# Side-chain swaps in a minibinder against a LAGLIDADG homing endonuclease

The target is a bacterial homing endonuclease LAGLIDADG domain-containing protein.

Target sequence: MNTPPSIGWYLSGFSDGEGSFNVSLRQRPDHKLQWQVVLTFNVAQRDVTNLLLLQEHLQCGRLQRRSDGVHYFVVTNYVEIVEKVFPFFERFPFQSESKTKNFALFKQIAAIVYSGEHLARKGFMRIIELREKLNEGRGRKRKYEKQDVVEDFERILRNQTSDKQKLSA

Starting binder: SLKAFFLSDPDMQYNYGLDFDEMVAALAEKGRSFDDVDNDEEFTNAFLDAFFSDDADDAFDLFYDKYINQ

Folding the sequences together gives this model.
């Protein structure tokens, strides 16, 4: 999609105010307690117009309507995040300091996932550190501390016998 | 519906398919049908609100406490 600059900057301003980059850690029983890193970019809006425009110009993502009229735009395929979402917001950068910082942290995490480095101890521990920095800007205490996740991951690694389980992300 | 949300998209299946199965199993353990909660607007709206929150991991824990573990 060839995005006119006026539309590109409009969507960047919209996403600066309303968009969210999230990193979720999911325990995967099918890999005997291995942790999966799930990346999302999402936007919530009652008026679907800007979400449709975002979908058109990113050329990815899907819409989910809630029964009370809220709409969600979501991208959760990490290849599409790296190859479609990132180039768009690099061409039309966020202007707020908070969104710019969060985008930079999210890109570092996504690069580790995209390269497959998250499947090894060093890469996964780096993601945990970066995710803590991403969450510090939200002003909420986490239910699970960084140390609790690290301790569970190290226990899982001591019990694992196959590198195949590390490729599930 | 939540069923459609999870099952109509390969990316959702890849990222959250096991979470969907776990939720179905947790409901069944409480004697509850997933189809009944999937028709309950309060349940499905609360699920989506938790899923799309800025801190989904913590939001899901609160969702489970309120809507599943009771």
């Amino acid at each position: 999609m060839n995005t006119p600059p006026s539309i590109g900057w409009y969507l960047s301003g919209f996403s600066d105010g309303e968009g969210s980059f999230n990193v979720s850690l999911r325990q995967r029983p099918d890999h005997k307690l291995q942790w999966q890193v799930v990346l999302t970019f999402n936007v919530a809006q009652r008026d679907v117009t800007n979400l449709l425009l975002l979908q058109e110009h990113l050329q990815c993502g899907r819409l989910q309507r809630r029964s009370d009229g809220v709409h969600y735009f979501v991208v959760t395929n990490y290849v599409e995040i790296v190859e479609k979402v990132f180039p768009f917001f690099e061409r039309f950068p966020f202007q707020s300091e908070s969104k710019t910082k969060n985008f930079a942290l999210f890109k570092q995490i996504a690069a580790i996932v995209y390269s497959g480095e998250h499947l090894a101890r060093k890469g996964f521990m780096r993601i945990i550190e970066l995710r803590e920095k991403l969450n510090e800007g939200r002003g909420r205490k986490r239910k699970y501390e960084k140390q609790d996740v690290v301790e569970d991951f190290e226990r899982i690694l001591r019990n694992q016998t196959s590198d195949k389980q590390k490729l599930s992300a | 519906s939540l069923k459609a949300f999870f099952l109509s998209d390969p990316d959702m299946q890849y990222n959250y398919g096991l979470d969907f199965d776990e939720m179905v199993a947790a409901l069944a353990e409480k004697g509850r049908s997933f189809d009944d909660v999937d028709n309950d607007e309060e349940f499905t709206n609360a699920f989506l609100d938790a899923f799309f929150s800025d801190d989904a991991d913590d939001a899901f824990d609160l969702f489970y406490d309120k809507y599943i573990n009771q």

All structures and binding outcomes described here are computed, not measured.

## Step 1: p.Asp11Asn/p.Asn45Glu/p.Leu48Met

Predicted affinity decreases sharply, and the starting design remains the parent. In the parent, binder Asp11 hydrogen-bonds to target Asn77. On binder helix 4, Asn45 hydrogen-bonds to target Ser67, including its backbone, and Leu48 rests against target Gln64 and Arg66. The variant cannot be placed reliably, so the harmful swap is unidentified.

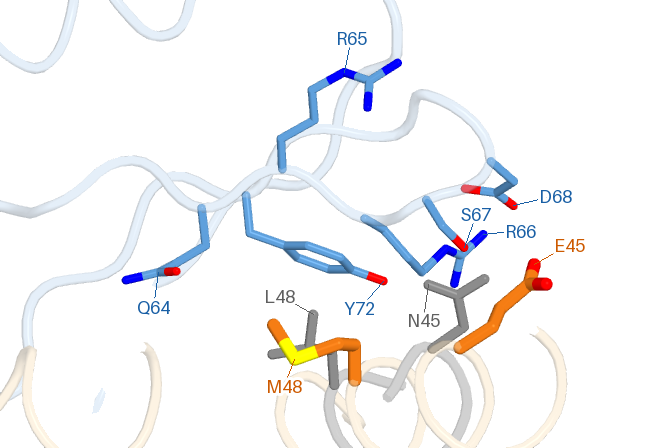
The p.Asn45Glu/p.Leu48Met swaps, with old side chains gray and new ones orange, beside target Gln64, Arg66 and Ser67 in blue. Here and below, any dashes link polar atoms that lie close in one sampled model; some don't hold up in repeat predictions, and the text doesn't count them.

## Step 2: p.Asp9Lys/p.Asn45Asp

This pair ranks far worse and is dropped. Asp9, in a binder loop, forms a salt bridge with target Arg62, which lysine could repel. Aspartate at binder position 45 keeps asparagine's shape but loses its side-chain hydrogen-bond donor. Without a dependable pose, both explanations are conjecture.

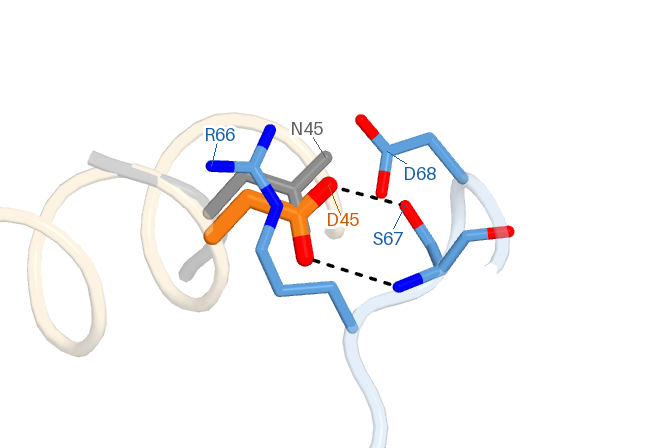
The p.Asn45Asp swap beside target Arg66, Ser67 and Asp68.

## Step 3: p.Asn15Phe/p.Asp19Tyr

The variant ranks worse, leaving the parent in place. On binder helix 2, Asn15 hydrogen-bonds to target Arg28, Gln36 and Thr76; phenylalanine merely lies against Val38 and Thr76. Binder Tyr19 touches target Arg26 but gives up aspartate's salt bridge. The pose shifts, with binder Glu22 taking up Arg26 and binder Tyr16 leaving Val38. The aromatic packing apparently fails to repay the lost polar bonds.

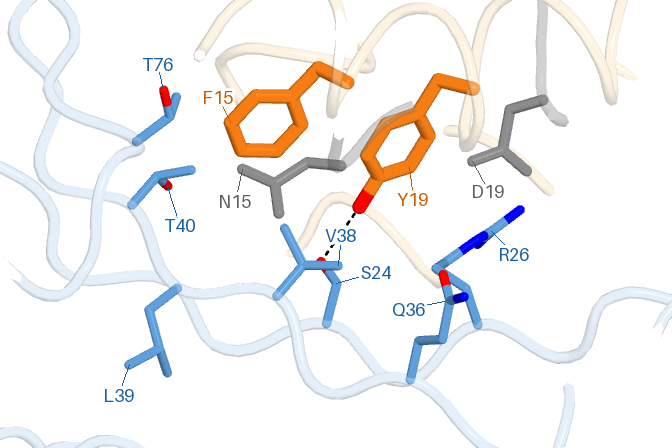
The p.Asn15Phe/p.Asp19Tyr swaps with target Arg26, Gln36, Val38 and Thr76.

## Step 4: p.Asn15Phe/p.Leu18Asp

Predicted affinity decreases, and neither swap is kept. Binder position 15 again loses its polar side chain, while Leu18, which leans on target Arg28, becomes shorter and charged. Aspartate might seem to suit that arginine, but no trustworthy pose emerges to support the pairing.

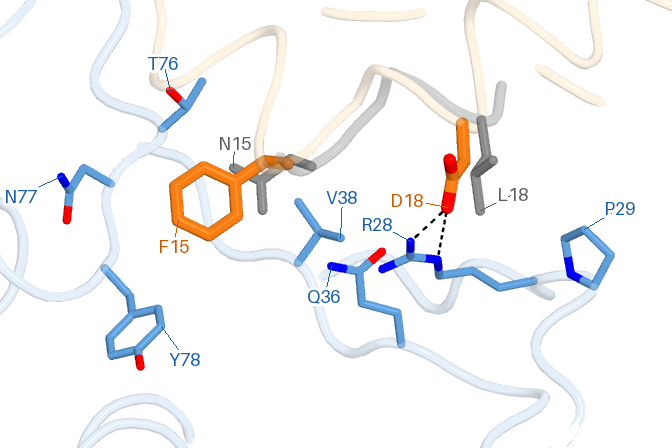
The p.Asn15Phe/p.Leu18Asp swaps near target Arg28, Val38 and Thr76.

## Step 5: p.Leu18Ala/p.Phe60Ile

The ranking is essentially unchanged, so the parent stays. Binder Ala18 still reaches target Arg28, suggesting that leucine's bulk is dispensable. Binder Ile60, on helix 5, gains contact with target Arg26, and binder Asp55 pairs with target Arg140, while binder Phe52 leaves target Asn42. The additions bring no net benefit.

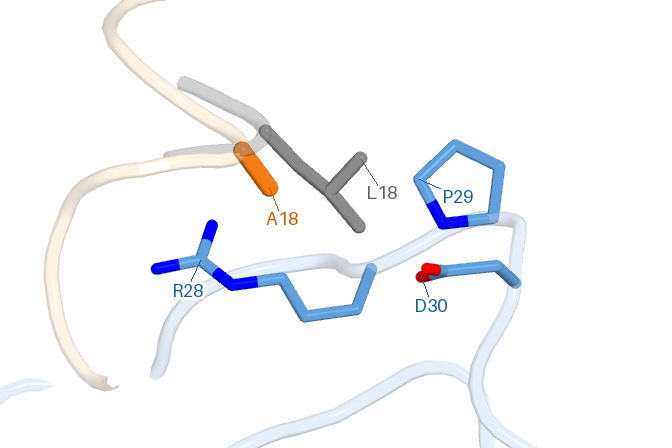
The p.Leu18Ala swap beside target Arg28, Pro29 and Asp30.

## Step 6: p.Phe5Gln/p.Ser53His/p.Asp57Met

This combination ranks worse and is set aside. Asp57, on binder helix 5, forms salt bridges with target Arg26 and Arg131; neutral methionine only rests against target Arg26 and Lys143. Binder Gln5 retains contact with target Gln64 but loses a backbone hydrogen bond to Arg62, and binder His53 finds no lasting partner. The lost charge is a plausible cause, though it is not isolated.

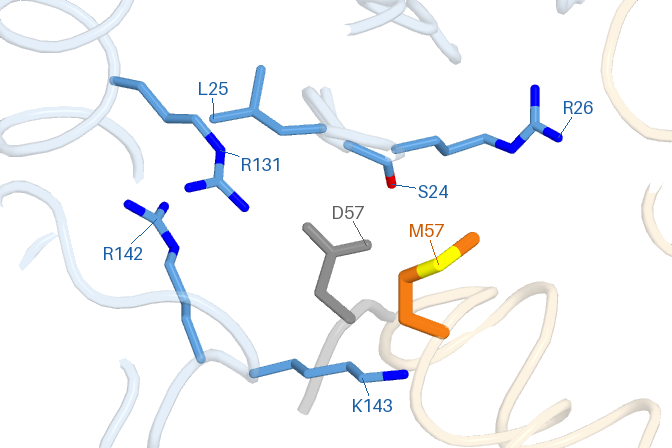
The p.Asp57Met swap among target Arg26, Arg131 and Lys143.

## Step 7: p.Leu18Phe/p.Asn45Glu

A large decrease in predicted affinity rules out this pair. The modelled placement is uncertain. Glutamate may be too long to reproduce binder Asn45's bonds to target Ser67, although a bulky ring beside target Arg28 could also contribute.

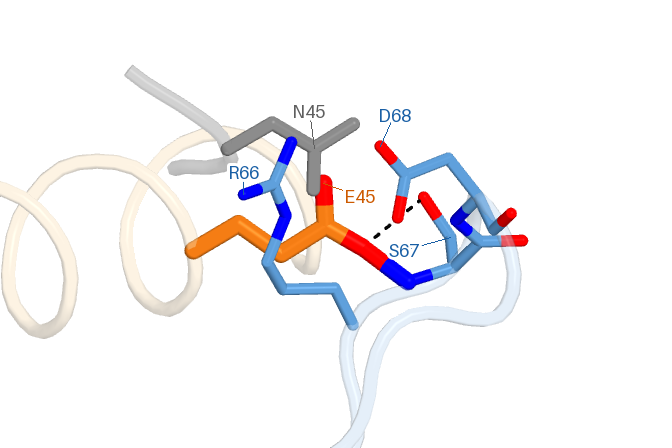
The p.Asn45Glu swap with target Arg66, Ser67 and Asp68.

## Step 8: p.Tyr16Ala/p.Asp49Arg/p.Phe52Lys

These swaps rank far worse and are discarded. In the parent, Tyr16 touches target Val38, Asp49 pairs with target Arg66, and Phe52 covers target Asn42, Tyr72 and Val74. The variant has no reliable pose, perhaps because it sheds aromatic packing while bringing positive charge to an arginine-rich surface.

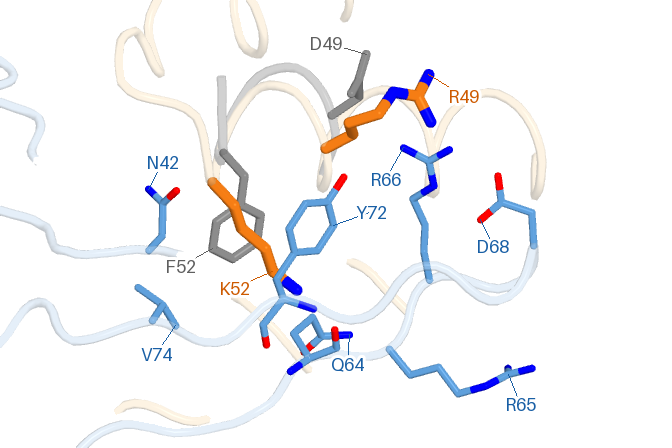
The p.Asp49Arg/p.Phe52Lys swaps, overlaid on the parent's pose, near target Arg66, Tyr72 and Val74.

## Step 9: p.Asn15Tyr/p.Ser53Asp

Predicted affinity increases, and this variant becomes the parent. Binder Tyr15 gives up asparagine's hydrogen bonds but lies against target Val38 and Thr76 and makes a backbone hydrogen bond to target Arg26. Binder Ser53 only grazes target Asn22, whereas Asp53 forms a salt bridge with target Arg140. Elsewhere, binder Asp57 loses its bridge to target Arg131.

Either swap could supply the gain. Phenylalanine makes similar packing contacts in step 3, so a ring at position 15 does not guarantee improvement.

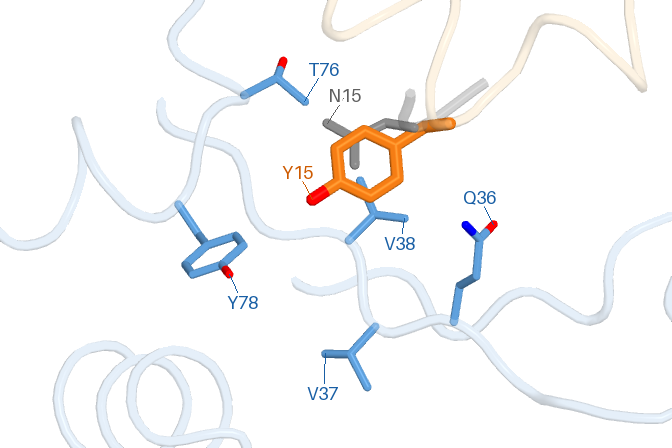
The p.Asn15Tyr swap beside target Gln36, Val38 and Thr76.

## Step 10: p.Lys3Glu/p.Leu18Pro/p.Asp49Glu

The design ranks better, and all three swaps carry forward. Binder Pro18 sits against target loop residues Pro29 and Asp30, where leucine meets Arg28 and Asp30. Binder position 3 has no steady contact before or after. Binder Glu49 only brushes target Arg66 and Tyr72, losing aspartate's bonds, and binder Asp53 loses its salt bridge.

The contacts do not explain the gain. Proline's fit to the loop, or a more negative binder facing a basic surface, might contribute.

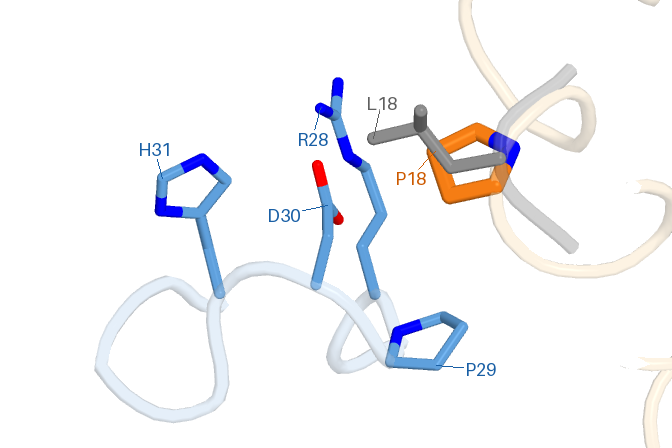
The p.Leu18Pro swap with target Arg28, Pro29 and Asp30.

## Step 11: p.Tyr15Val/p.Asn45Leu

Against the new parent, this pair ranks far worse and is dropped. Valine offers less surface than binder Tyr15 to target Val38 and Thr76, and leucine's side chain cannot hydrogen-bond to target Serine 67 as binder Asn45 does. Both losses may matter, but the pose is too uncertain to tell.

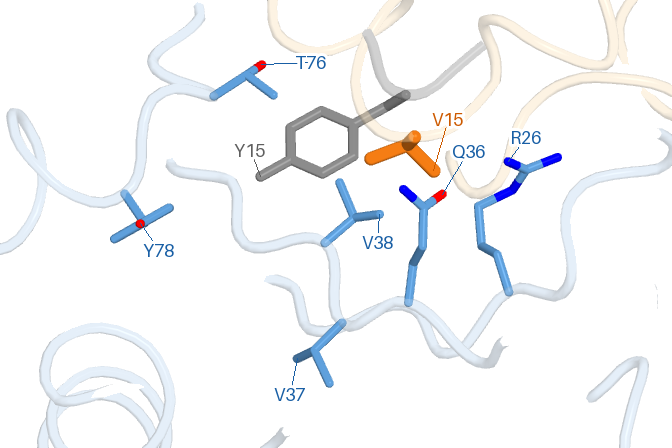
The p.Tyr15Val swap, overlaid on the parent's pose, near target Val38 and Thr76.

## Step 12: p.Asp36Glu/p.Thr44Val

Predicted affinity holds about level, and the parent is retained. Neither binder position, on helices 3 and 4 respectively, steadily touches the target in either form, which probably explains the tolerance. Binder Glu41 loses contact with target Ser67 at no evident cost.

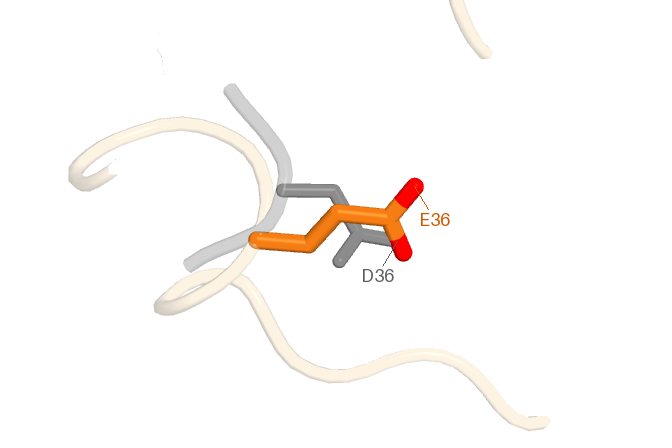
The p.Asp36Glu swap, with no target residue close enough to draw.

## Step 13: p.Asp11Asn/p.Asp57Trp

Predicted affinity decreases steeply, so the parent stands. Binder Asp11 adjoins target Thr76 and Asn77, while binder Asp57 pairs with target Arg26 and touches Lys143. Removing both charges and adding a bulky indole may disrupt these sites, although no credible pose shows how.

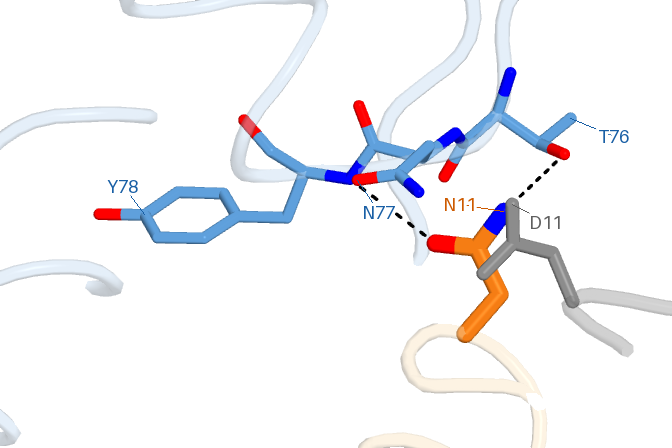
The p.Asp11Asn swap beside target Thr76, Asn77 and Tyr78.

## Step 14: p.Tyr14Glu/p.Asp19Glu/p.Asp57Glu

The variant ranks far worse and is not kept. Binder Glu14 loses tyrosine's faint contact with target Arg28 and Gln36. Binder Glu19 keeps the bridge to target Arg26 and adds one to Arg28, but leaves Pro29. Binder Glu57 touches target Lys143 and Tyr144 and no longer pairs with Arg26. Extra negative charge is evidently insufficient; side-chain reach may matter too.

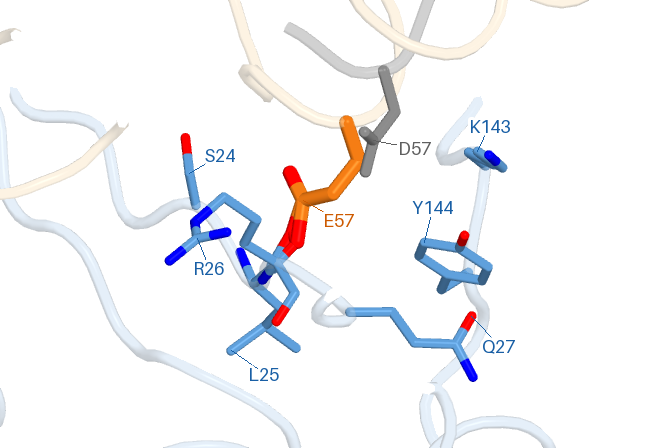
The p.Asp57Glu swap among target Arg26, Lys143 and Tyr144.

## Step 15: p.Asp36Glu/p.Asp58Thr

This pair ranks better and becomes the parent. Neither position makes steady target contact before or after, but binder Asp55 gains a hydrogen bond to the backbone of target Lys143. Since p.Asp36Glu also appears in the neutral step 12, Thr58 may be adjusting the nearby binder loop, although neither swap is tested alone.

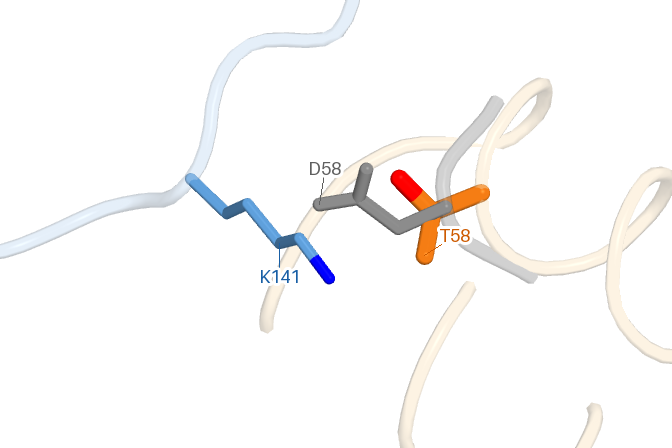
The p.Asp58Thr swap near target Lys141.

## Step 16: p.Phe5Ser/p.Met12Asp/p.Phe52Leu

Predicted affinity decreases greatly, and the swaps are discarded. In the parent, Phe5 lies along target Arg62 and Gln64, Met12 also meets Arg62, and Phe52 rests on target Tyr72 and Val74. Smaller or more polar replacements probably erode this packing, but the variant cannot be positioned with confidence.

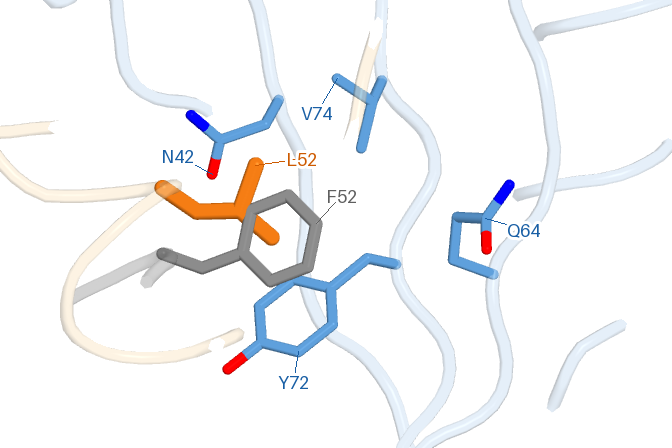
The p.Phe52Leu swap beside target Asn42, Tyr72 and Val74.

## Step 17: p.Tyr16Trp/p.Asn45Asp

The result ranks far worse, leaving the parent unchanged. Binder Trp16 extends tyrosine's contact with target Arg26 to Ser24 and Val38. Binder Asp45 retains the bonds to target Ser67 and adds one to the Asp68 backbone, but brings its negative charge close to that aspartate. Repulsion there would also fit steps 1, 2 and 7, though not the leucine of step 11. Tryptophan may share the cost, as may contacts lost by binder Met12, Asp19 and Asp55.

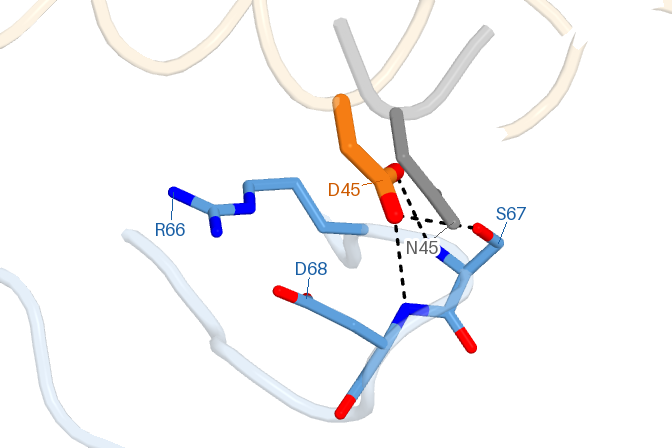
The p.Asn45Asp swap with target Arg66, Ser67 and Asp68.

## The resulting design

The best design comes from step 15 and ranks far better than the start, with a confidently predicted interface. It carries p.Lys3Glu/p.Asn15Tyr/p.Leu18Pro/p.Asp36Glu/p.Asp49Glu/p.Ser53Asp/p.Asp58Thr.

Final binder: SLEAFFLSDPDMQYYYGPDFDEMVAALAEKGRSFDEVDNDEEFTNAFLEAFFDDDADTAFDLFYDKYINQ

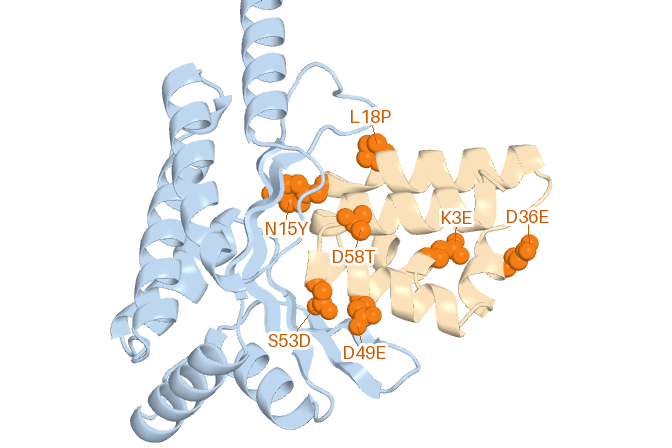
The final complex, with the target pale blue, the binder pale orange and side chains that differ from the start as orange spheres.

## What this target wants

The predictions favor short acidic side chains facing basic ones: binder Asp9 at target Arg62, Asp19 and Asp57 at target Arg26, and Asp61 at target Lys143. They also favor packing by binder Phe5 and Met12 against target Arg62, Tyr15 against target Val38 and Thr76, Pro18 against the target's Arg28–Asp30 loop, and Phe52 against target Tyr72 and Val74. Binder Asp11 and Asn45 supply hydrogen bonds to target Asn77 and Ser67, respectively.

Because the swaps come in groups, individual preferences remain inferences. The most consistent is for neutral, polar Asn45, since every variant replacing it ranks far worse. The predictions also discourage replacing Asp57, stripping the interface's aromatic rings, and placing positive charge opposite the target's arginines.